Edits to a minibinder against the protease Prp

The binder covered a surface formed mainly by β-strands of Prp, the ribosomal processing cysteine protease of a Clostridiales bacterium. Aromatic and aliphatic side chains lay there among lysines, arginines and a few acidic residues. All structures and binding outcomes described here were computed, and none was measured.

Target sequence: MIRVFVQYGQDGLIREFAVKGHAGHGEAGRDIVCAAVSAVAQTAVIGLTDVVGICPKMVQKDGLLHCILPDGMSEREQAMAGTVLRTMFAGLKSIKCGYPNLLSIVEREVD

Starting binder sequence: SDEVEELREEFDEIIDFGDVKSLRNFFRFEFEEFEEEIDSEEFDEALEKLAKADDKEAIREAADKAFDILAQ

Predicted complex (target, then binder):
């Protein structure tokens, strides 16, 4: 199962996400779902770096992508990063709708 | 196991650059995946301490306890 973690800041913007694990057995649907999730998450990171122009904290290895937005972003950068990450999350939720047994999504808010 | 060691490596990579609230919530998310695999009151106590941690030292202490239990 692929596990998705999304954390919101007090401003309601996504500040952090992680994508972990594999979709399960080596069945054909598993490979497609893993590729789709990876493409959506990787495109979001590219959006942050190449379009917004920020440098998130990243851990990336086999079966793990963890991205944390940097401190000190301007209001414009926060709005742009928020749009990128909400777009990513909408894409991940769409994949979950098609393959509900292969993705788990957890959303957290800071206290 | 390999999963526990990978999580410990990630913890060491991010403990210095995440903020307290973010680290607390992320490692709660990670450790909660093991709750159904581990029937341990000590593990549950470590997770409760993690949820209440107010600084990075408290996070490290609670996480180290959780890692030690998972490594058994």
């Amino acid at each position: 199962m692929i596990r998705v973690f999304v954390q919101y800041g007090q401003d309601g913007l996504i500040r952090e996400f992680a994508v972990k694990g594999h979709a399960g057995h080596g069945e054909a649907g598993r490979d497609i779902v893993c590729a789709a999730v990876s493409a959506v998450a990787q495109t979001a990171v590219i959006g942050l770096t190449d379009v917004v122009g920020i440098c998130p904290k990243m851990v990336q290895k086999d079966g793990l992508l963890h991205c944390i937005l940097p401190d000190g972003m301007s209001e414009r950068e926060q709005a742009m990063a928020g749009t990128v990450l909400r777009t990513m999350f909408a894409g991940l939720k769409s994949i979950k709708c098609g393959y509900p047994n292969l993705l788990s999504i957890v959303e957290r808010e800071v206290d | 196991s390999d999963e526990v060691e990978e999580l410990r490596e990630e913890f060491d990579e991010i403990i210095d650059f995440g903020d307290v609230k973010s680290l607390r919530n992320f490692f709660r998310f990670e450790f909660e995946e093991f709750e159904e695999e581990i029937d341990s009151e000590e593990f549950d106590e470590a997770l409760e301490k993690l949820a209440k941690a107010d600084d990075k030292e408290a996070i490290r202490e609670a996480a180290d306890k959780a890692f030690d239990i998972l490594a058994q």

The 72-residue binder met this surface with its first two helices. Helix 1 lay across target K57, V59, K61, L64, H66 and I68. Helix 2 covered target R3, F5, Q7 and V106 and reached the end of the target chain, from R108 to D111. Both helices touched target K20. Each round was made from the best design so far and compared with it, and all edits refer to binder residues.

Round 1. E13A/F26Q was disfavored by the calculation. Binder E13 had rested against target V59, and binder F26, in helix 2, against target F5 and H66. The variant could not be placed on the target with confidence, so its contacts were unknown. Alanine offers little reach and glutamine replaces an aromatic ring with a polar amide, so either edit could have removed useful packing. Neither was kept.

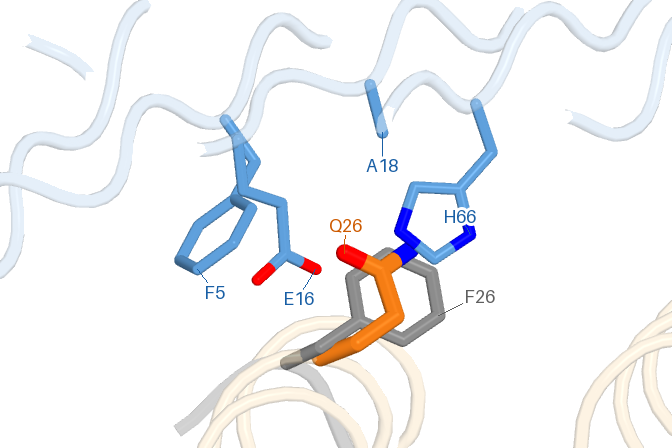
F26Q is shown with target F5, E16, A18 and H66, with the old side chain in gray, the new one in orange and target residues in blue. In every panel, a dashed line is a polar contact in that particular model; only those that persist from model to model count as bonds in the text.

Round 2. The calculation disfavored N25T/F29I, and both helix 2 edits were dropped. Binder N25 had hydrogen-bonded to target Q7 and the backbone of target E109, while binder F29 had covered target R3, F5 and V106. No reliable binding pose emerged for the variant. Both replacements are β-branched, and isoleucine lacks the broad face of a phenyl ring, but the effects of the two edits could not be separated.

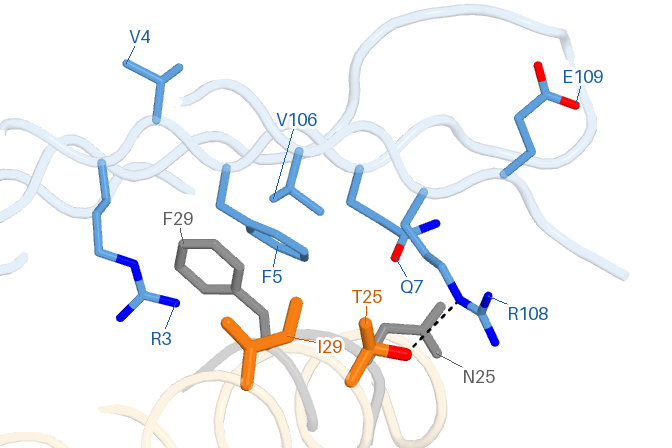
N25T and F29I are shown with target R3, V4, F5, Q7, V106, R108 and E109.

Round 3. E13D/I14V left the calculated outcome essentially unchanged. In helix 1, the shorter D13 exchanged contact with target V59 for a salt bridge to target K61. Binder V14, like I14, only grazed target V59 and H66. Elsewhere, binder F17 gained a backbone hydrogen bond to target K57 and binder F29 reached target V4, while binder E10 lost its hydrogen bond to target H66. These gains and losses may have balanced, and the starting design was retained.

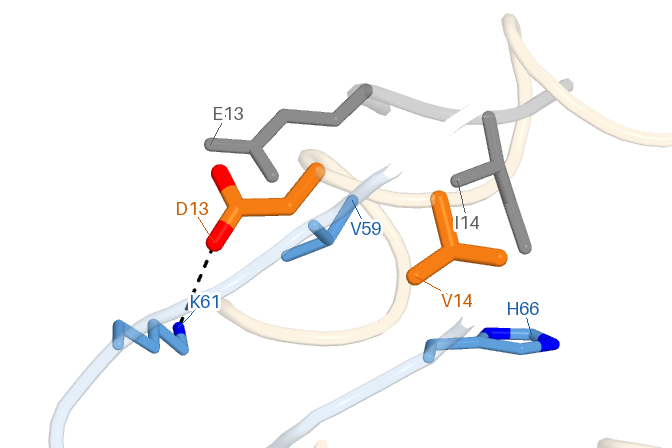
E13D and I14V are shown with target V59, K61 and H66.

Round 4. F17K/E33Q was neither favored nor disfavored by the calculation. The ring of binder F17 had lain against target K57 and I68, whereas K17 made a backbone hydrogen bond to K57 and a hydrogen bond to the backbone of target M58. Binder Q33 stayed against target R3, with a hydrogen bond replacing the salt bridge. Binder I14 also settled against target V59 and H66, and binder S22 bonded to target E16. The new contacts may have offset those lost, and the edits were not carried forward.

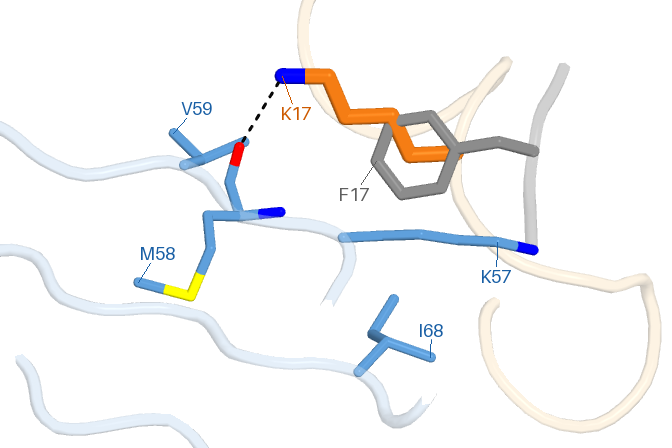
F17K is shown with target K57, M58, V59 and I68.

Round 5. E33R made no appreciable difference in the calculation and was not adopted. The helix 2 side chain still lay against target R3, but a salt bridge became a close approach of two positive charges. Together with round 4, this tolerance of charge reversal suggested that the salt bridge contributed little to predicted binding, as is common for solvent-exposed ion pairs.

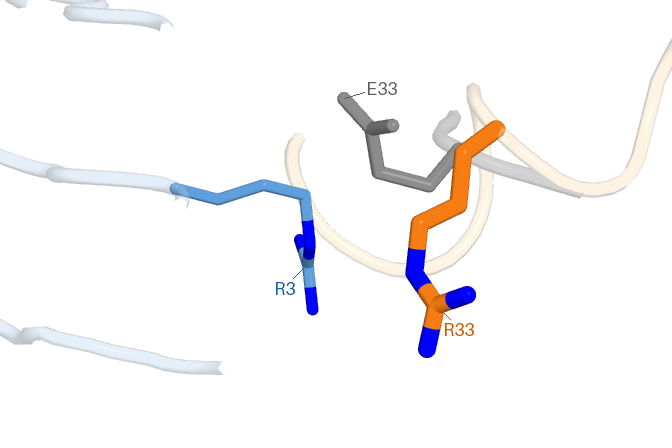
E33R is shown with target R3.

Round 6. F17I was favored by the calculation and gave a new best design so far. Isoleucine preserved the ring's contacts with target K57 and I68 and added one with target M58. A compact aliphatic group may have fitted these strands more closely than the ring did. The effect extended beyond the edited site, since binder S22 gained hydrogen bonds to target Q7 and E16 while binder E10 lost its bond to target H66.

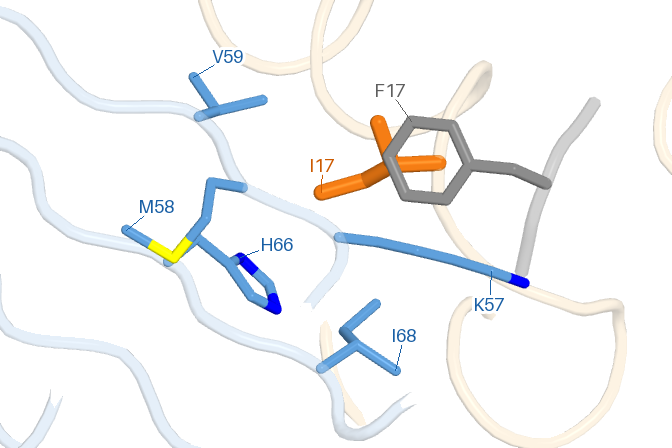
F17I is shown with target K57, M58, V59, H66 and I68.

Round 7. F29L was disfavored by the calculation, so phenylalanine stayed. Binder F29 had spanned target R3, V4, F5 and V106 and made a backbone hydrogen bond to R3, whereas leucine touched only F5 and V106. Binder N25 also lost its bond to the backbone of target E109, and binder E32 its salt bridge to target R108, although binder E10 regained its bond to target H66. This single edit suggested that hydrophobicity alone was insufficient here, and that the ring's breadth helped to seat helix 2.

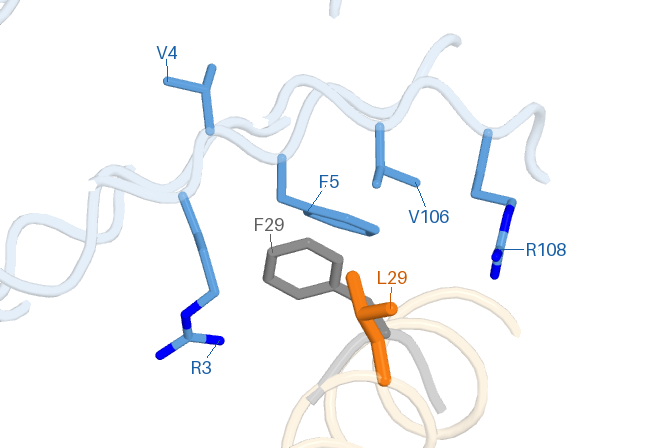
F29L is shown with target R3, V4, F5, V106 and R108.

Round 8. The calculation strongly disfavored I14V/I17S, and the pair was discarded. Binder I14 had contacted target H66, and binder I17 target K57, M58 and I68. The variant's position on the target was too uncertain to assign contacts. Because I14V had been tolerated in round 3, suspicion fell on serine, which is probably too small to cover the surface beneath position 17. That edit was not tested alone, however.

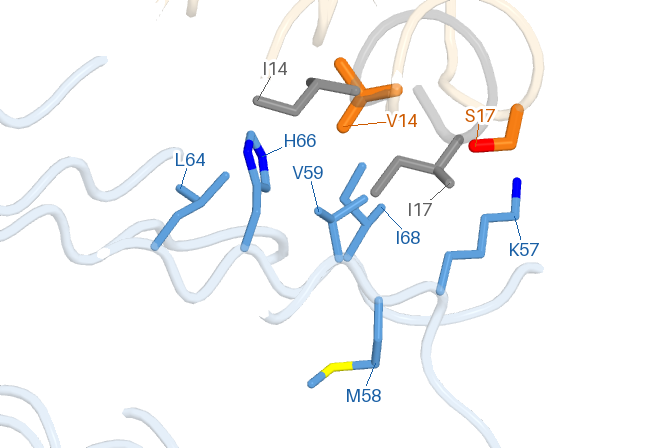
I17S and I14V, laid onto the earlier design's pose, are shown with target K57, M58, V59, L64, H66 and I68.

Round 9. With I17L/N25G, the calculated outcome was about the same, and neither edit was kept. Binder L17 touched target K57 and made a backbone hydrogen bond to it, but gave up target M58 and I68. Glycine at 25 lost the hydrogen bonds to target Q7 and E109 and only brushed target F5, Q7 and R108. Binder S22 also lost its bond to Q7, while binder R28 came to rest against R108. The contacts did not readily explain why so many losses were tolerated, but the N25 side chain appeared dispensable in this setting.

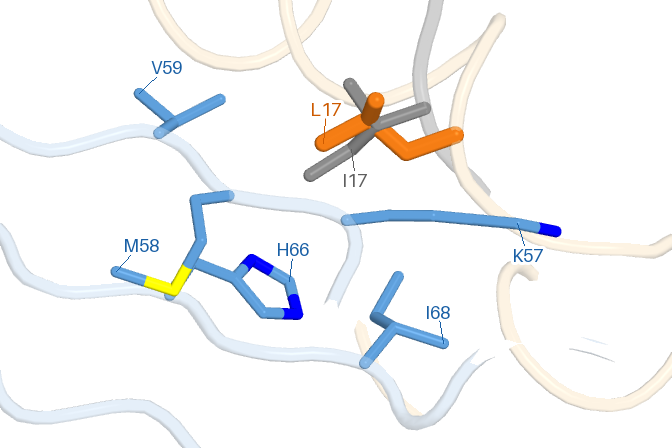
I17L is shown with target K57, M58, V59, H66 and I68.

Round 10. E3A/S22T was heavily disfavored by the calculation and was rejected. Binder E3, in helix 1, had made no consistent contact with the target, whereas binder S22, in helix 2, had hydrogen-bonded to target Q7 and E16. The variant yielded no dependable pose. Threonine retains a hydroxyl, but its extra methyl group may have crowded a close-fitting polar site. An indirect effect of E3A could not be excluded.

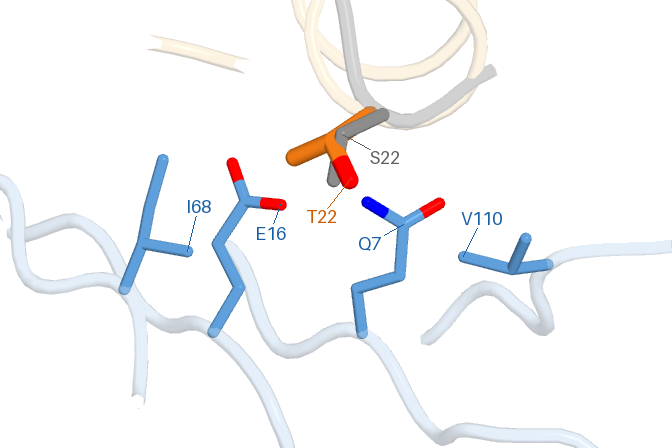
S22T, laid onto the earlier design's pose, is shown with target Q7, E16, I68 and V110.

Round 11. For E6L/F29D, the calculation favored the unedited design, which was retained. Binder position 6 had no lasting target contact with either side chain. Binder D29 formed a salt bridge to target R108 but abandoned the ring's contacts with target R3, V4, F5 and V106. Further along helix 2, binder K21 lost contact with target V110, and binder N25 lost its packing against target Q7 and its bond to target E109. In line with round 7, the ring seemed to supply coverage that an ion pair could not replace.

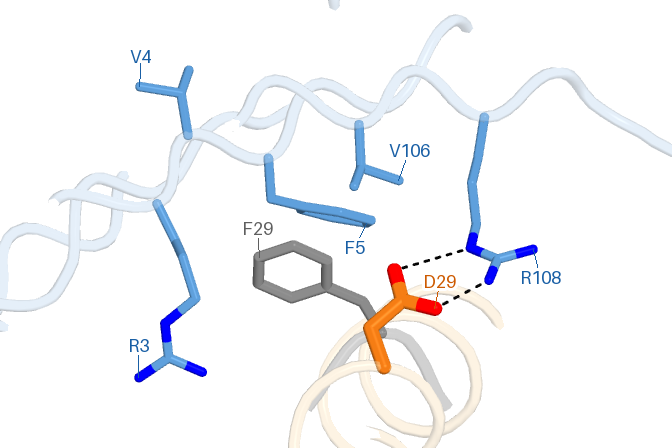
F29D is shown with target R3, V4, F5, V106 and R108.

Round 12. The calculation favored I14T/K21S, and both edits entered the best design so far. Binder T14 maintained the contact with target H66. Binder S21, like the lysine before it, touched target V110 and bonded to the backbone of target D111, and it added a hydrogen bond to D111 itself. Binder R24 also formed a salt bridge with D111. A shorter residue at 21 may have let the target's acidic end approach helix 2 differently, although neither edit was isolated.

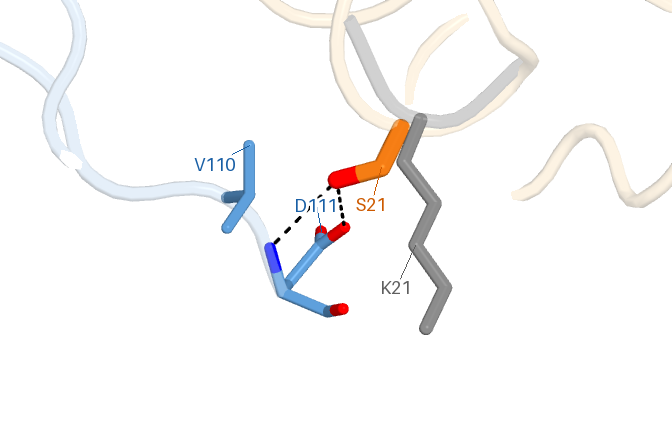
K21S is shown with target V110 and D111.

Round 13. L7V/E13M was favored by the calculation and was carried forward. Binder position 7 made only glancing contact with target K20 before and after. Binder E13 had by then both touched target V59 and paired with target K61. Methionine lay against both, as suits a flexible nonpolar side chain beside a valine and a lysine's hydrocarbon stem. Binder E6 and E10 took over the salt bridging to K61, and binder T14 reached V59, while binder E33 no longer packed against target R3. The pair thus appeared to add nonpolar coverage while keeping K61 paired.

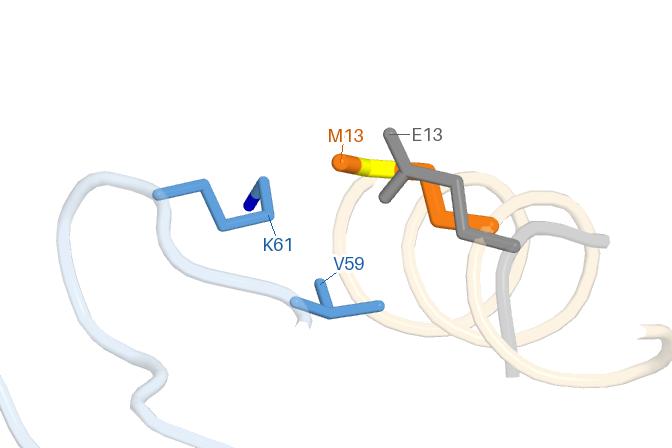
E13M is shown with target V59 and K61.

Round 14. E30L/F43Y was favored in the calculation and became the best design so far. In helix 2, binder L30 remained against target K20 without the glutamate's salt bridge. Binder E10 gained packing against that lysine and binder E32 paired with target R3, while binder S21 lost its bond to the backbone of target D111. Position 43, in helix 3, had no persistent target contact in either form. Leucine against the stem of K20 was a plausible source of the gain, but an effect of tyrosine on the binder's fold remained possible.

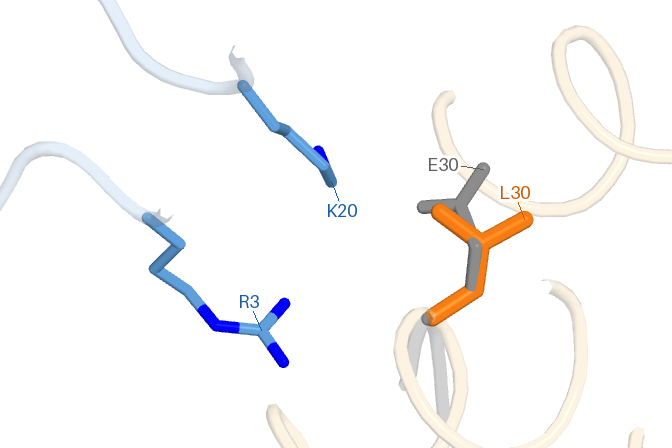
E30L is shown with target R3 and K20.

Round 15. The calculation was indifferent to E36D/E57D, and the edits were set aside. Neither binder position, in helices 2 and 4 respectively, engaged the target consistently before or after. A salt bridge appeared between binder E6 and target K20 without evident benefit. Little change would be expected from shortening two acids away from the interface.

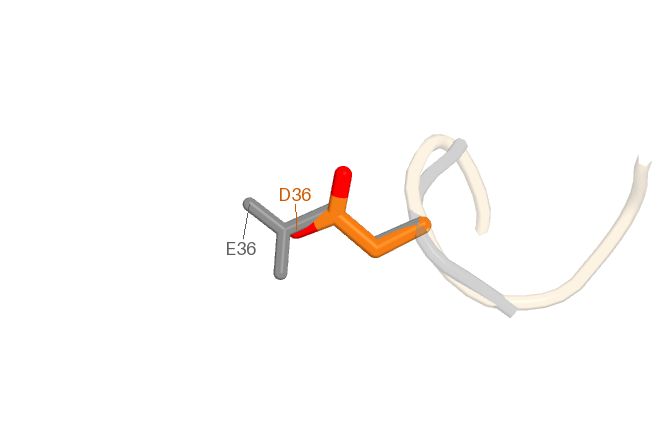
E36D is shown with no target residue close enough to be drawn.

Round 16. E6D/M13E was disfavored by the calculation and was not kept. The shorter binder D6 lost the salt bridge to target K61. Binder E13 still lay against target V59 and K61 and paired with the lysine, as did binder E9, while binder E10 lost that pairing. K61 therefore did not lack acidic partners. As in round 13, the result suggested a preference for methionine at 13 with longer acids nearby, although E6D may have shared responsibility.

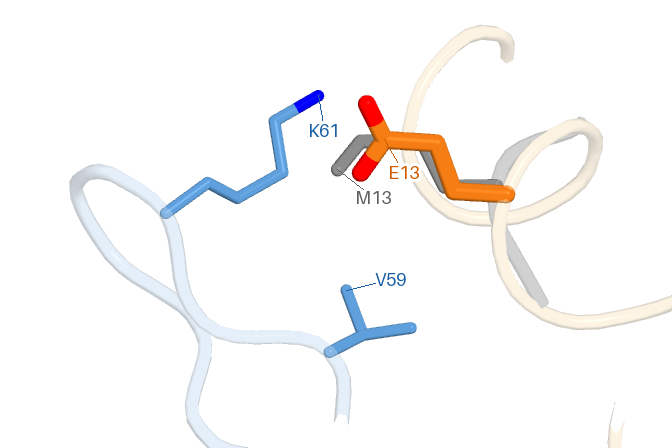
M13E is shown with target V59 and K61.

The best design overall came from round 14 and carried L7V/E13M/I14T/F17I/K21S/E30L/F43Y. It was strongly favored over the starting design by the calculation, and its interface was predicted with confidence.

Final binder sequence: SDEVEEVREEFDMTIDIGDVSSLRNFFRFLFEEFEEEIDSEEYDEALEKLAKADDKEAIREAADKAFDILAQ

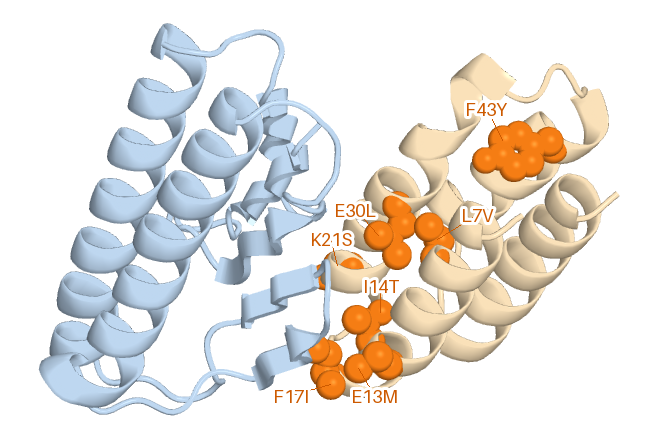
The whole final complex is shown with the target in pale blue, the binder in pale orange and the side chains that differ from the start as orange spheres.

Overall, the predictions favored nonpolar coverage of the target's strands, bordered by polar contacts. The clearest preferences, from single edits, were phenylalanine over leucine at binder position 29, above target R3, V4, F5 and V106, and isoleucine over phenylalanine at 17, against target K57 and I68. Paired edits supported keeping binder F26 over target F5 and H66, and a small serine at 22 beside target Q7 and E16. They also favored binder M13 against target V59 and K61, T14 beside V59, L30 against target K20, and S21 near the target's C-terminus, where binder R24 paired with D111. Glutamates at binder positions 6, 10 and 32 complemented target K61, K20, R3 and R108, whereas the charge at 33 and the side chain at 25 seemed less critical. The predictions argued against replacing the rings at 26 or 29 with smaller or polar groups, shrinking 17 to serine or branching 22, though only the loss of the ring at 29 was tested on its own.